Target, a DUF6907 domain-containing protein from Streptomyces: MSTLLPSPVSVSASSVTAGVAPRLVPASIGRPGNVQTVWIQCPSWCHVDHAEVREVAVEDITHYGPGGGLQVPDMGDDSTAVHEWYVNLTADPASSDPRMRAAHLVVADGASANDAHLTDEQAEELADELERMAADVRAALAVCRAANAVSPLKVARA

Starting design, a 64-residue minibinder: MLYDEILEILKQVFKAKGRLDYSAFKRKVEKEFPGVLTDEEIEEVFERIRKEHYDYFRDKSLYR

Predicted structure:
Amino acid sequence: MSTLLPSPVSVSASSVTAGVAPRLVPASIGRPGNVQTVWIQCPSWCHVDHAEVREVAVEDITHYGPGGGLQVPDMGDDSTAVHEWYVNLTADPASSDPRMRAAHLVVADGASANDAHLTDEQAEELADELERMAADVRAALAVCRAANAVSPLKVARA
Amino acid sequence: MLYDEILEILKQVFKAKGRLDYSAFKRKVEKEFPGVLTDEEIEEVFERIRKEHYDYFRDKSLYR
């Protein structure tokens, strides 16, 4: 059977609706020397190449997607971050908790095993808190600069 | 060698997540090599690799 499509046309409206069907992708499962291919459901927002990124067991497969992060250096050594902090979209399809199987945001510091998985309401509150913290940091920095502007050691007089 | 296999695990975690993730790394090391490394050894090898390749992980992260 041959199903040759006519020349594809780059039109946004037609292209957008065609990609909503279930997406089955290959995944590599097993230990080195004994890897099998399993087909899994992968959400459209997941950036993981599950065939390239091998897991030991199918229940270890997780999905990862959009988010943000920050890396905070110390003034004593700016060649590495003292704090790393990330928020991204995730889902764990093998979890016994339906909220973990659904798409949700996870917060991770990257350096410890202490992830926080958020409800949509908690994630919205986190976004609000981050905006408030950014304003607080800028306000504190303004006070810091004012305090340093009148230091006798910084003002040299000829 | 075991170090090379653990380095590959970290590369796989980084490729999967788009970022460094200690908890995912530790879980995968423990699953691939159960009982072989202590928690302290896992922490030490993670930090060694992170420091050796810091510019790469910072530059290639999907989250900035």

The site centred on target strands carrying Y64, G65 to G69, E84, Y86, N88 and A108. Around them lay H47, a loop from E52 to A57, helical E59 and D60, and a loop from G110 to D115. The starting binder reached these through its helices, the loop after helix 1 and its C-terminal tail. Nothing was measured: all structures and effects on binding came from structure prediction. Each step was compared with the template, the best design up to that point.

## Step 1: E32K/R50K/R64K

In the E32K/R50K/R64K variant, the predicted interaction with the target was weakened. Binder E32, in helix 2, had formed a salt bridge with target R54, a backbone hydrogen bond to target R31 and a contact with target V56. Lysine kept none of these, plausibly because both arginines repelled it. Binder K50 preserved the salt bridge to target E84, and position 64 remained peripheral. The starting design stayed as the template.

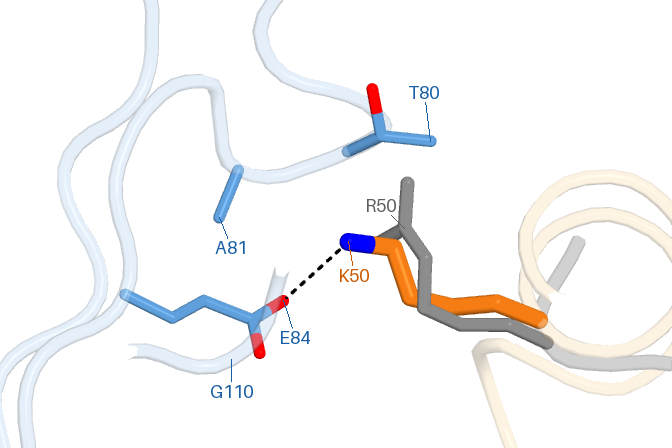
Binder R50K near target T80, A81, E84 and G110, with the old side chain gray, the new one orange and target residues blue. Only one of the repeated predictions is pictured each time, with dashes for its possible hydrogen bonds; the text follows the consensus of the predictions, so the two can differ.

## Step 2: A16G/R19E

The predicted change in binding for A16G/R19E was a decrease. Binder A16, in helix 1, had rested against target V53, while R19, in the following loop, lay on target Y86 and hydrogen-bonded to N88. The variant could not be placed reliably, so its contacts were unknown. Glycine removes a methyl group and can loosen a helix, but its effect was not separable from the charge reversal. Neither change was kept.

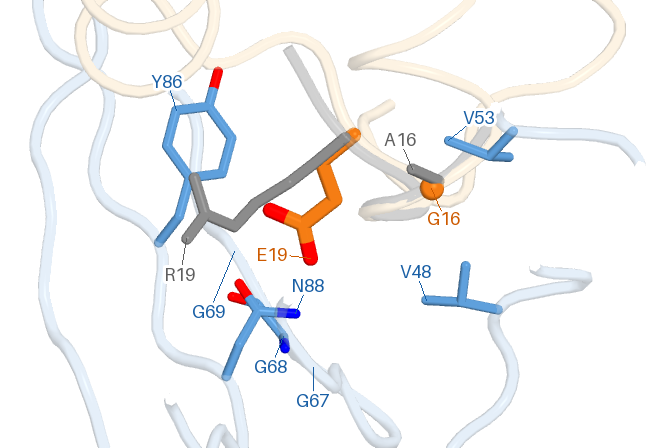
Binder R19E and A16G with target V48, V53, G67 to G69, Y86 and N88.

## Step 3: L20S/R27Y/K31V

For predicted binding, L20S/R27Y/K31V was harmful. Binder R27 and K31, both in helix 2, had formed salt bridges with target D60. Their uncharged replacements contacted target V56, with V31 also touching target R31, and the binder shifted position. Binder residue 20 only grazed target G110 in either form. Nonpolar contact may have been a poor substitute for charge pairing, and the variant was discarded.

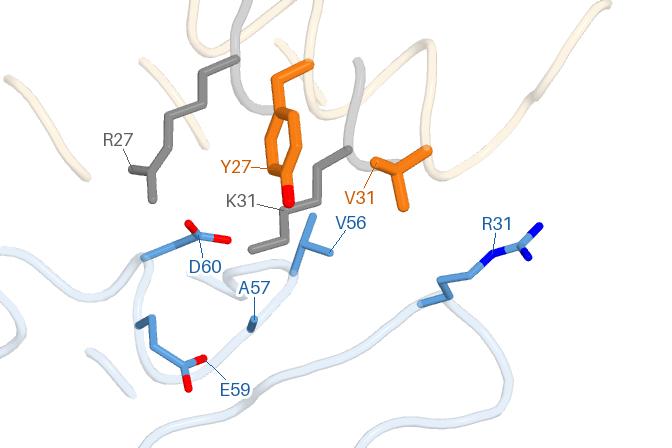
Binder K31V and R27Y with target R31, V56, A57, E59 and D60.

## Step 4: R19E/Y54F

In the R19E/Y54F variant, the modelled interaction was essentially preserved. Binder E19 stayed against target Y86 without the hydrogen bond to N88. In helix 3, binder F54 contacted target S79 and T80 as tyrosine had, suggesting that the ring sufficed. The tolerance of glutamate here cast suspicion on A16G in step 2, although that change was never tested alone. The template was unchanged.

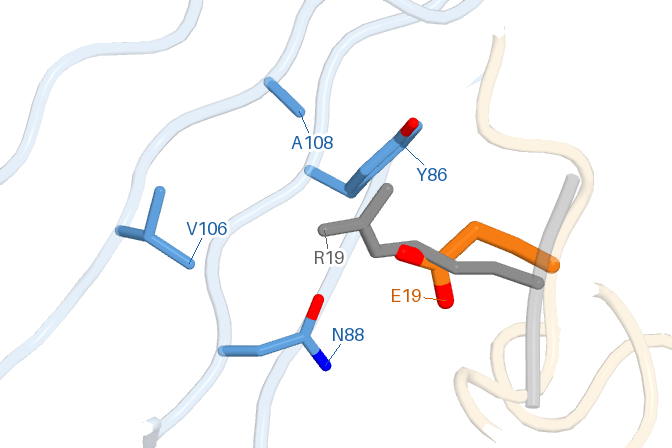
Binder R19E with target Y86, N88, V106 and A108.

## Step 5: R19V/R64T

No appreciable change in binding was predicted for R19V/R64T. Binder V19 also contacted target Y86 without bonding to N88, further evidence that this hydrogen bond was dispensable. At the binder's C terminus, threonine gave up the faint contacts of R64 with target G69 and Q71. The changes were not carried forward.

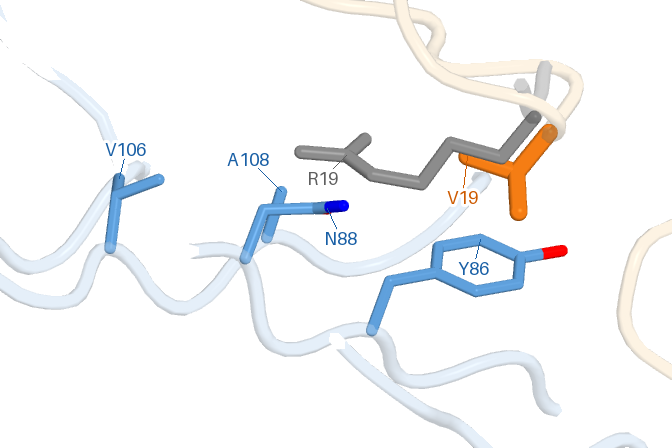
Binder R19V with target Y86, N88, V106 and A108.

## Step 6: R19G/Y22L

For computed binding, R19G/Y22L was largely inconsequential. Binder G19 scarcely reached target Y86. Binder Y22, in helix 2, had lain against target A111 and S112 with a backbone hydrogen bond to G110, whereas leucine retained only the S112 contact. New contacts elsewhere, including binder A16 with target V48 and Y64, may have compensated. The template stood.

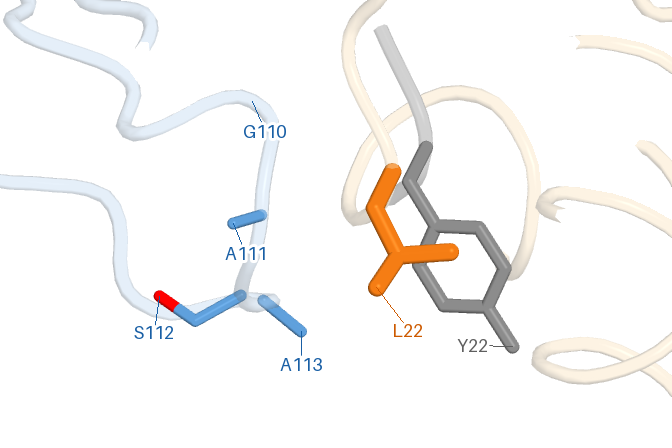
Binder Y22L with target G110 to A113.

## Step 7: D21L/S23R/K28D

In the D21L/S23R/K28D variant, the predicted interaction was greatly weakened. Binder K28, in helix 2, had paired with target E55 and hydrogen-bonded to the backbone of target R54. Binder D21 had sat near the like-charged target D115, and S23 had brushed target S112, A113 and D115. No dependable placement emerged for the variant. Aspartate facing target E55 could have been repulsive, and arginine at binder position 23 too bulky, but neither explanation was tested. All three changes were dropped.

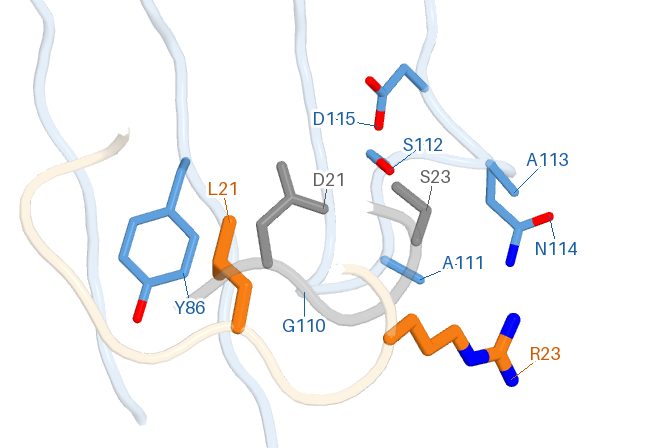
Binder S23R and D21L with target Y86 and G110 to D115.

## Step 8: K17R/S23D

Predicted binding showed little change with K17R/S23D. At the end of helix 1, binder R17 stayed against target Y64 but lacked the hydrogen bonds that K17 had made to Y64 and H47. Binder D23 came into contact with target A113. The hydrogen bonds at position 17 thus appeared nonessential, and the template was retained.

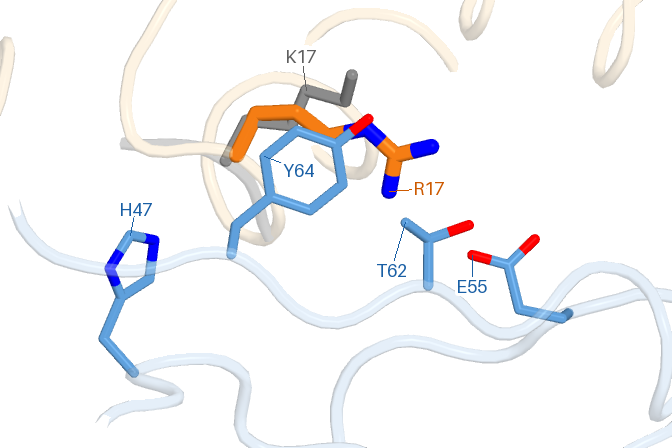
Binder K17R with target H47, E55, T62 and Y64.

## Step 9: K15A/Y22L

K15A/Y22L was about neutral for predicted binding. Alanine removed the salt bridge between binder K15 and target E52 and left only a slight contact with V53. Binder L22 covered target A111 and S112 without the backbone bond to G110. The salt bridge may have contributed little, as is common for solvent-exposed ion pairs. Neither change was adopted.

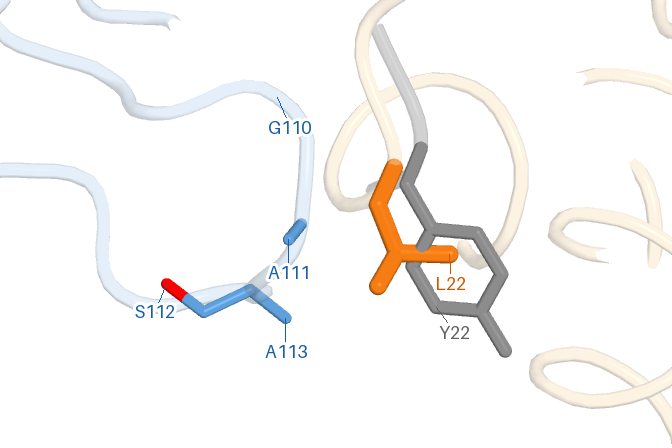
Binder Y22L with target G110 to A113.

## Step 10: R19Y/L62R

In the R19Y/L62R variant, the predicted interaction was strengthened. Binder Y19 lay against target Y86, giving up the hydrogen bond to N88, and R62, in the tail, contacted target H47 as leucine had. An aromatic ring could offer Y86 a broader, more rigid surface than the residues tried earlier. However, the contacts did not clearly explain the gain or assign it to either change. This variant became the template.

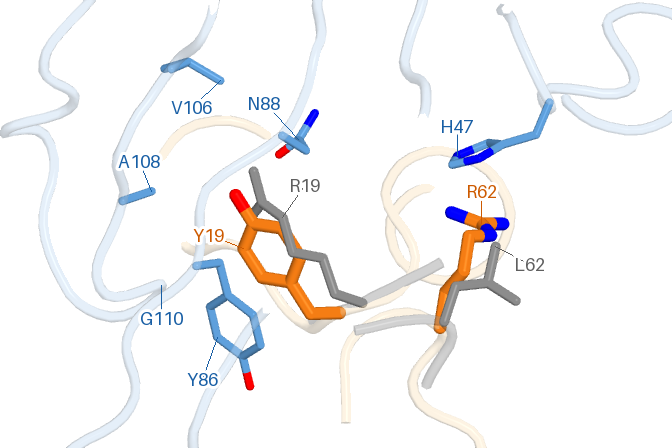
Binder R19Y and L62R with target H47, Y86, N88, V106, A108 and G110.

## Step 11: Y19L/L20H/F46Y

A decrease in binding was computed for Y19L/L20H/F46Y. Binder L19 still contacted target Y86, H20 only skimmed target E84, Y86 and G110, and Y46, in helix 3, gained a hydrogen bond to the G110 backbone. Meanwhile, binder Y22 lost its own bond to G110, and binder Y63 lost its bonds to target G65 and G69. The new bond may have come at the expense of the surrounding fit. The step 10 template was kept.

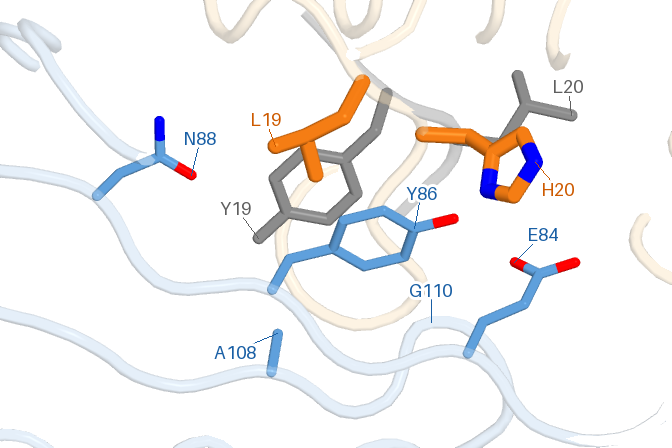
Binder Y19L and L20H with target E84, Y86, N88, A108 and G110.

## Step 12: Y22S/K31Y

For modelled binding, Y22S/K31Y was detrimental. Binder S22 kept the backbone bond to target G110 but no longer covered A111 and S112. Binder K31, which in this template paired with both target E59 and D60, lost those salt bridges on becoming tyrosine, though contacts with target R31 and V56 persisted. Either loss could have accounted for the result, and the variant was set aside.

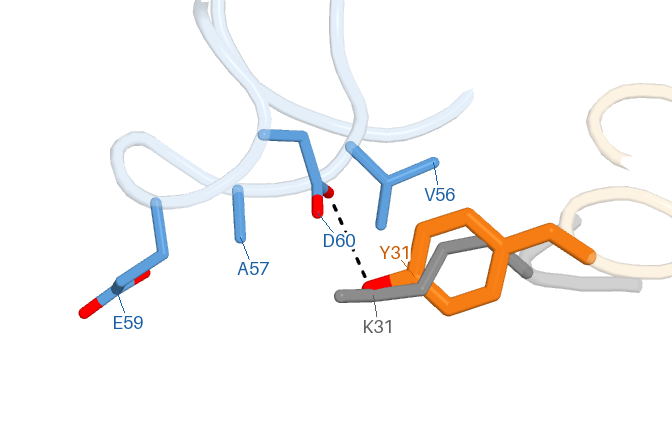
Binder K31Y with target V56, A57, E59 and D60.

## Step 13: L20A/K31Q

In the L20A/K31Q variant, the computed interaction was weakened. Binder Q31 hydrogen-bonded to target D60, probably an incomplete replacement for charge pairing with E59 and D60. Binder A20 remained marginal to target G110, yet binder Y63 lost contacts with target G65, G69 and N88. Leucine at position 20 might therefore have supported the binder's shape. The template did not change.

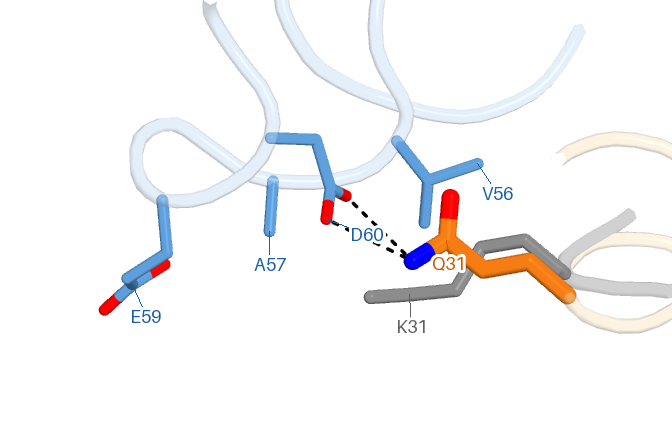
Binder K31Q with target V56, A57, E59 and D60.

## Step 14: K17A/Y22F/S61N

The predicted change in binding for K17A/Y22F/S61N was an increase. Binder A17 maintained contact with target Y64 despite its small size. Binder F22 kept the interactions of tyrosine with target G110, A111 and S112 and extended to A113, consistent with a nonpolar ring suiting these small residues. In the tail, binder N61 hydrogen-bonded to target Y86, which serine had hardly reached. The contributions were not separated, and all three changes entered the template.

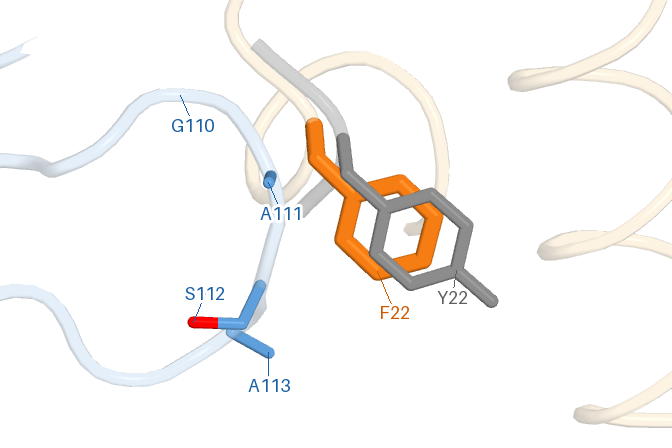
Binder Y22F with target G110 to A113.

## Step 15: D21M/R27K

For predicted binding, D21M/R27K was beneficial. Methionine removed the binder's negative charge near target D115 and settled against target Y64, plausibly exchanging repulsion for nonpolar contact. Binder R27 had only grazed target Y64 in this template, and K27 was similarly marginal to target D60 and D92. The gain came despite the loss of the backbone bond from binder F22 to target G110. Both changes were carried forward.

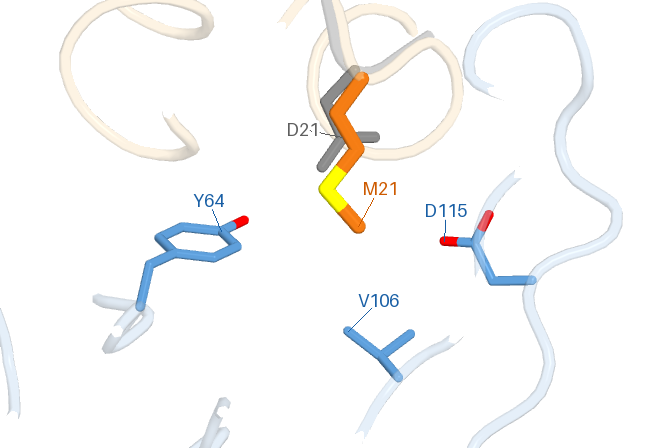
Binder D21M with target Y64, V106 and D115.

## Step 16: I6L/L20A/K31R

In the I6L/L20A/K31R variant, the modelled interaction was weakened. Binder R31 kept the salt bridge to target D60 but not that to E59, suggesting that charge alone did not reproduce the fit of lysine. Binder position 6 made no lasting target contact in either form, and position 20 stayed peripheral. Hydrogen bonds from binder N61 to target Y86 and from R62 to target H47 also disappeared. Because L20A recurred, the decline could not be assigned to K31R, and the template was retained.

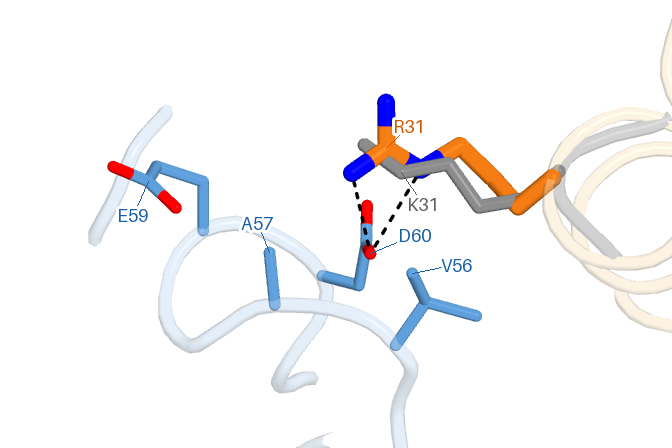
Binder K31R with target V56, A57, E59 and D60.

## Final design and target preferences

The best design came from step 15. It carried K17A/R19Y/D21M/Y22F/R27K/S61N/L62R, had a confidently modelled interface and was predicted to bind far better than the start.

Final sequence: MLYDEILEILKQVFKAAGYLMFSAFKKKVEKEFPGVLTDEEIEEVFERIRKEHYDYFRDKNRYR

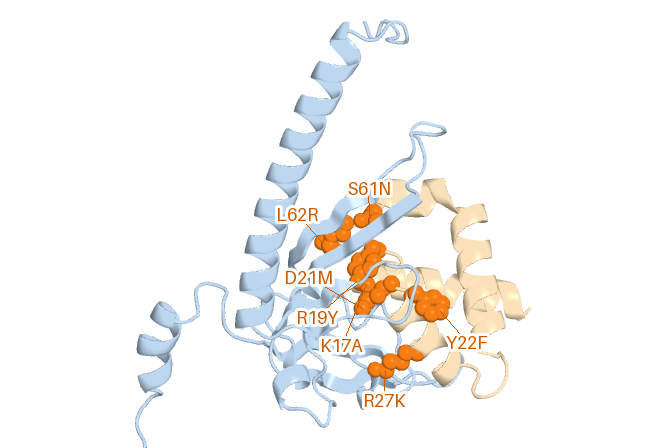
The final complex, with the target pale blue, the binder pale orange and side chains that differ from the start shown as orange spheres.

The predictions favored nonpolar and aromatic side chains over the target's strands and the adjoining loop. Binder A16, A17 and M21 gathered around target Y64, Y19 covered target Y86 and A108, and F22 covered target A111 to A113. In the tail, the favored arrangement had binder N61 and R62 hydrogen-bonding to target Y86 and H47, with Y63, never varied, lying across target G67, G68, Y86 and N88.

Along helix 2, the predictions favored complementary charges: binder K28 for target E55, K31 for target E59 and D60, and E32 for target R54. Every variant that altered one of these, or binder L20, was predicted to be worse, though always alongside other changes. On that evidence, charge reversal at binder positions 28 and 32 and replacement of K31 or L20 were best avoided, as were, more tentatively, glycine at 16, serine at 22 and an acid at 21. The salt bridge from binder K15 and the original hydrogen bonds from K17 and R19 appeared expendable.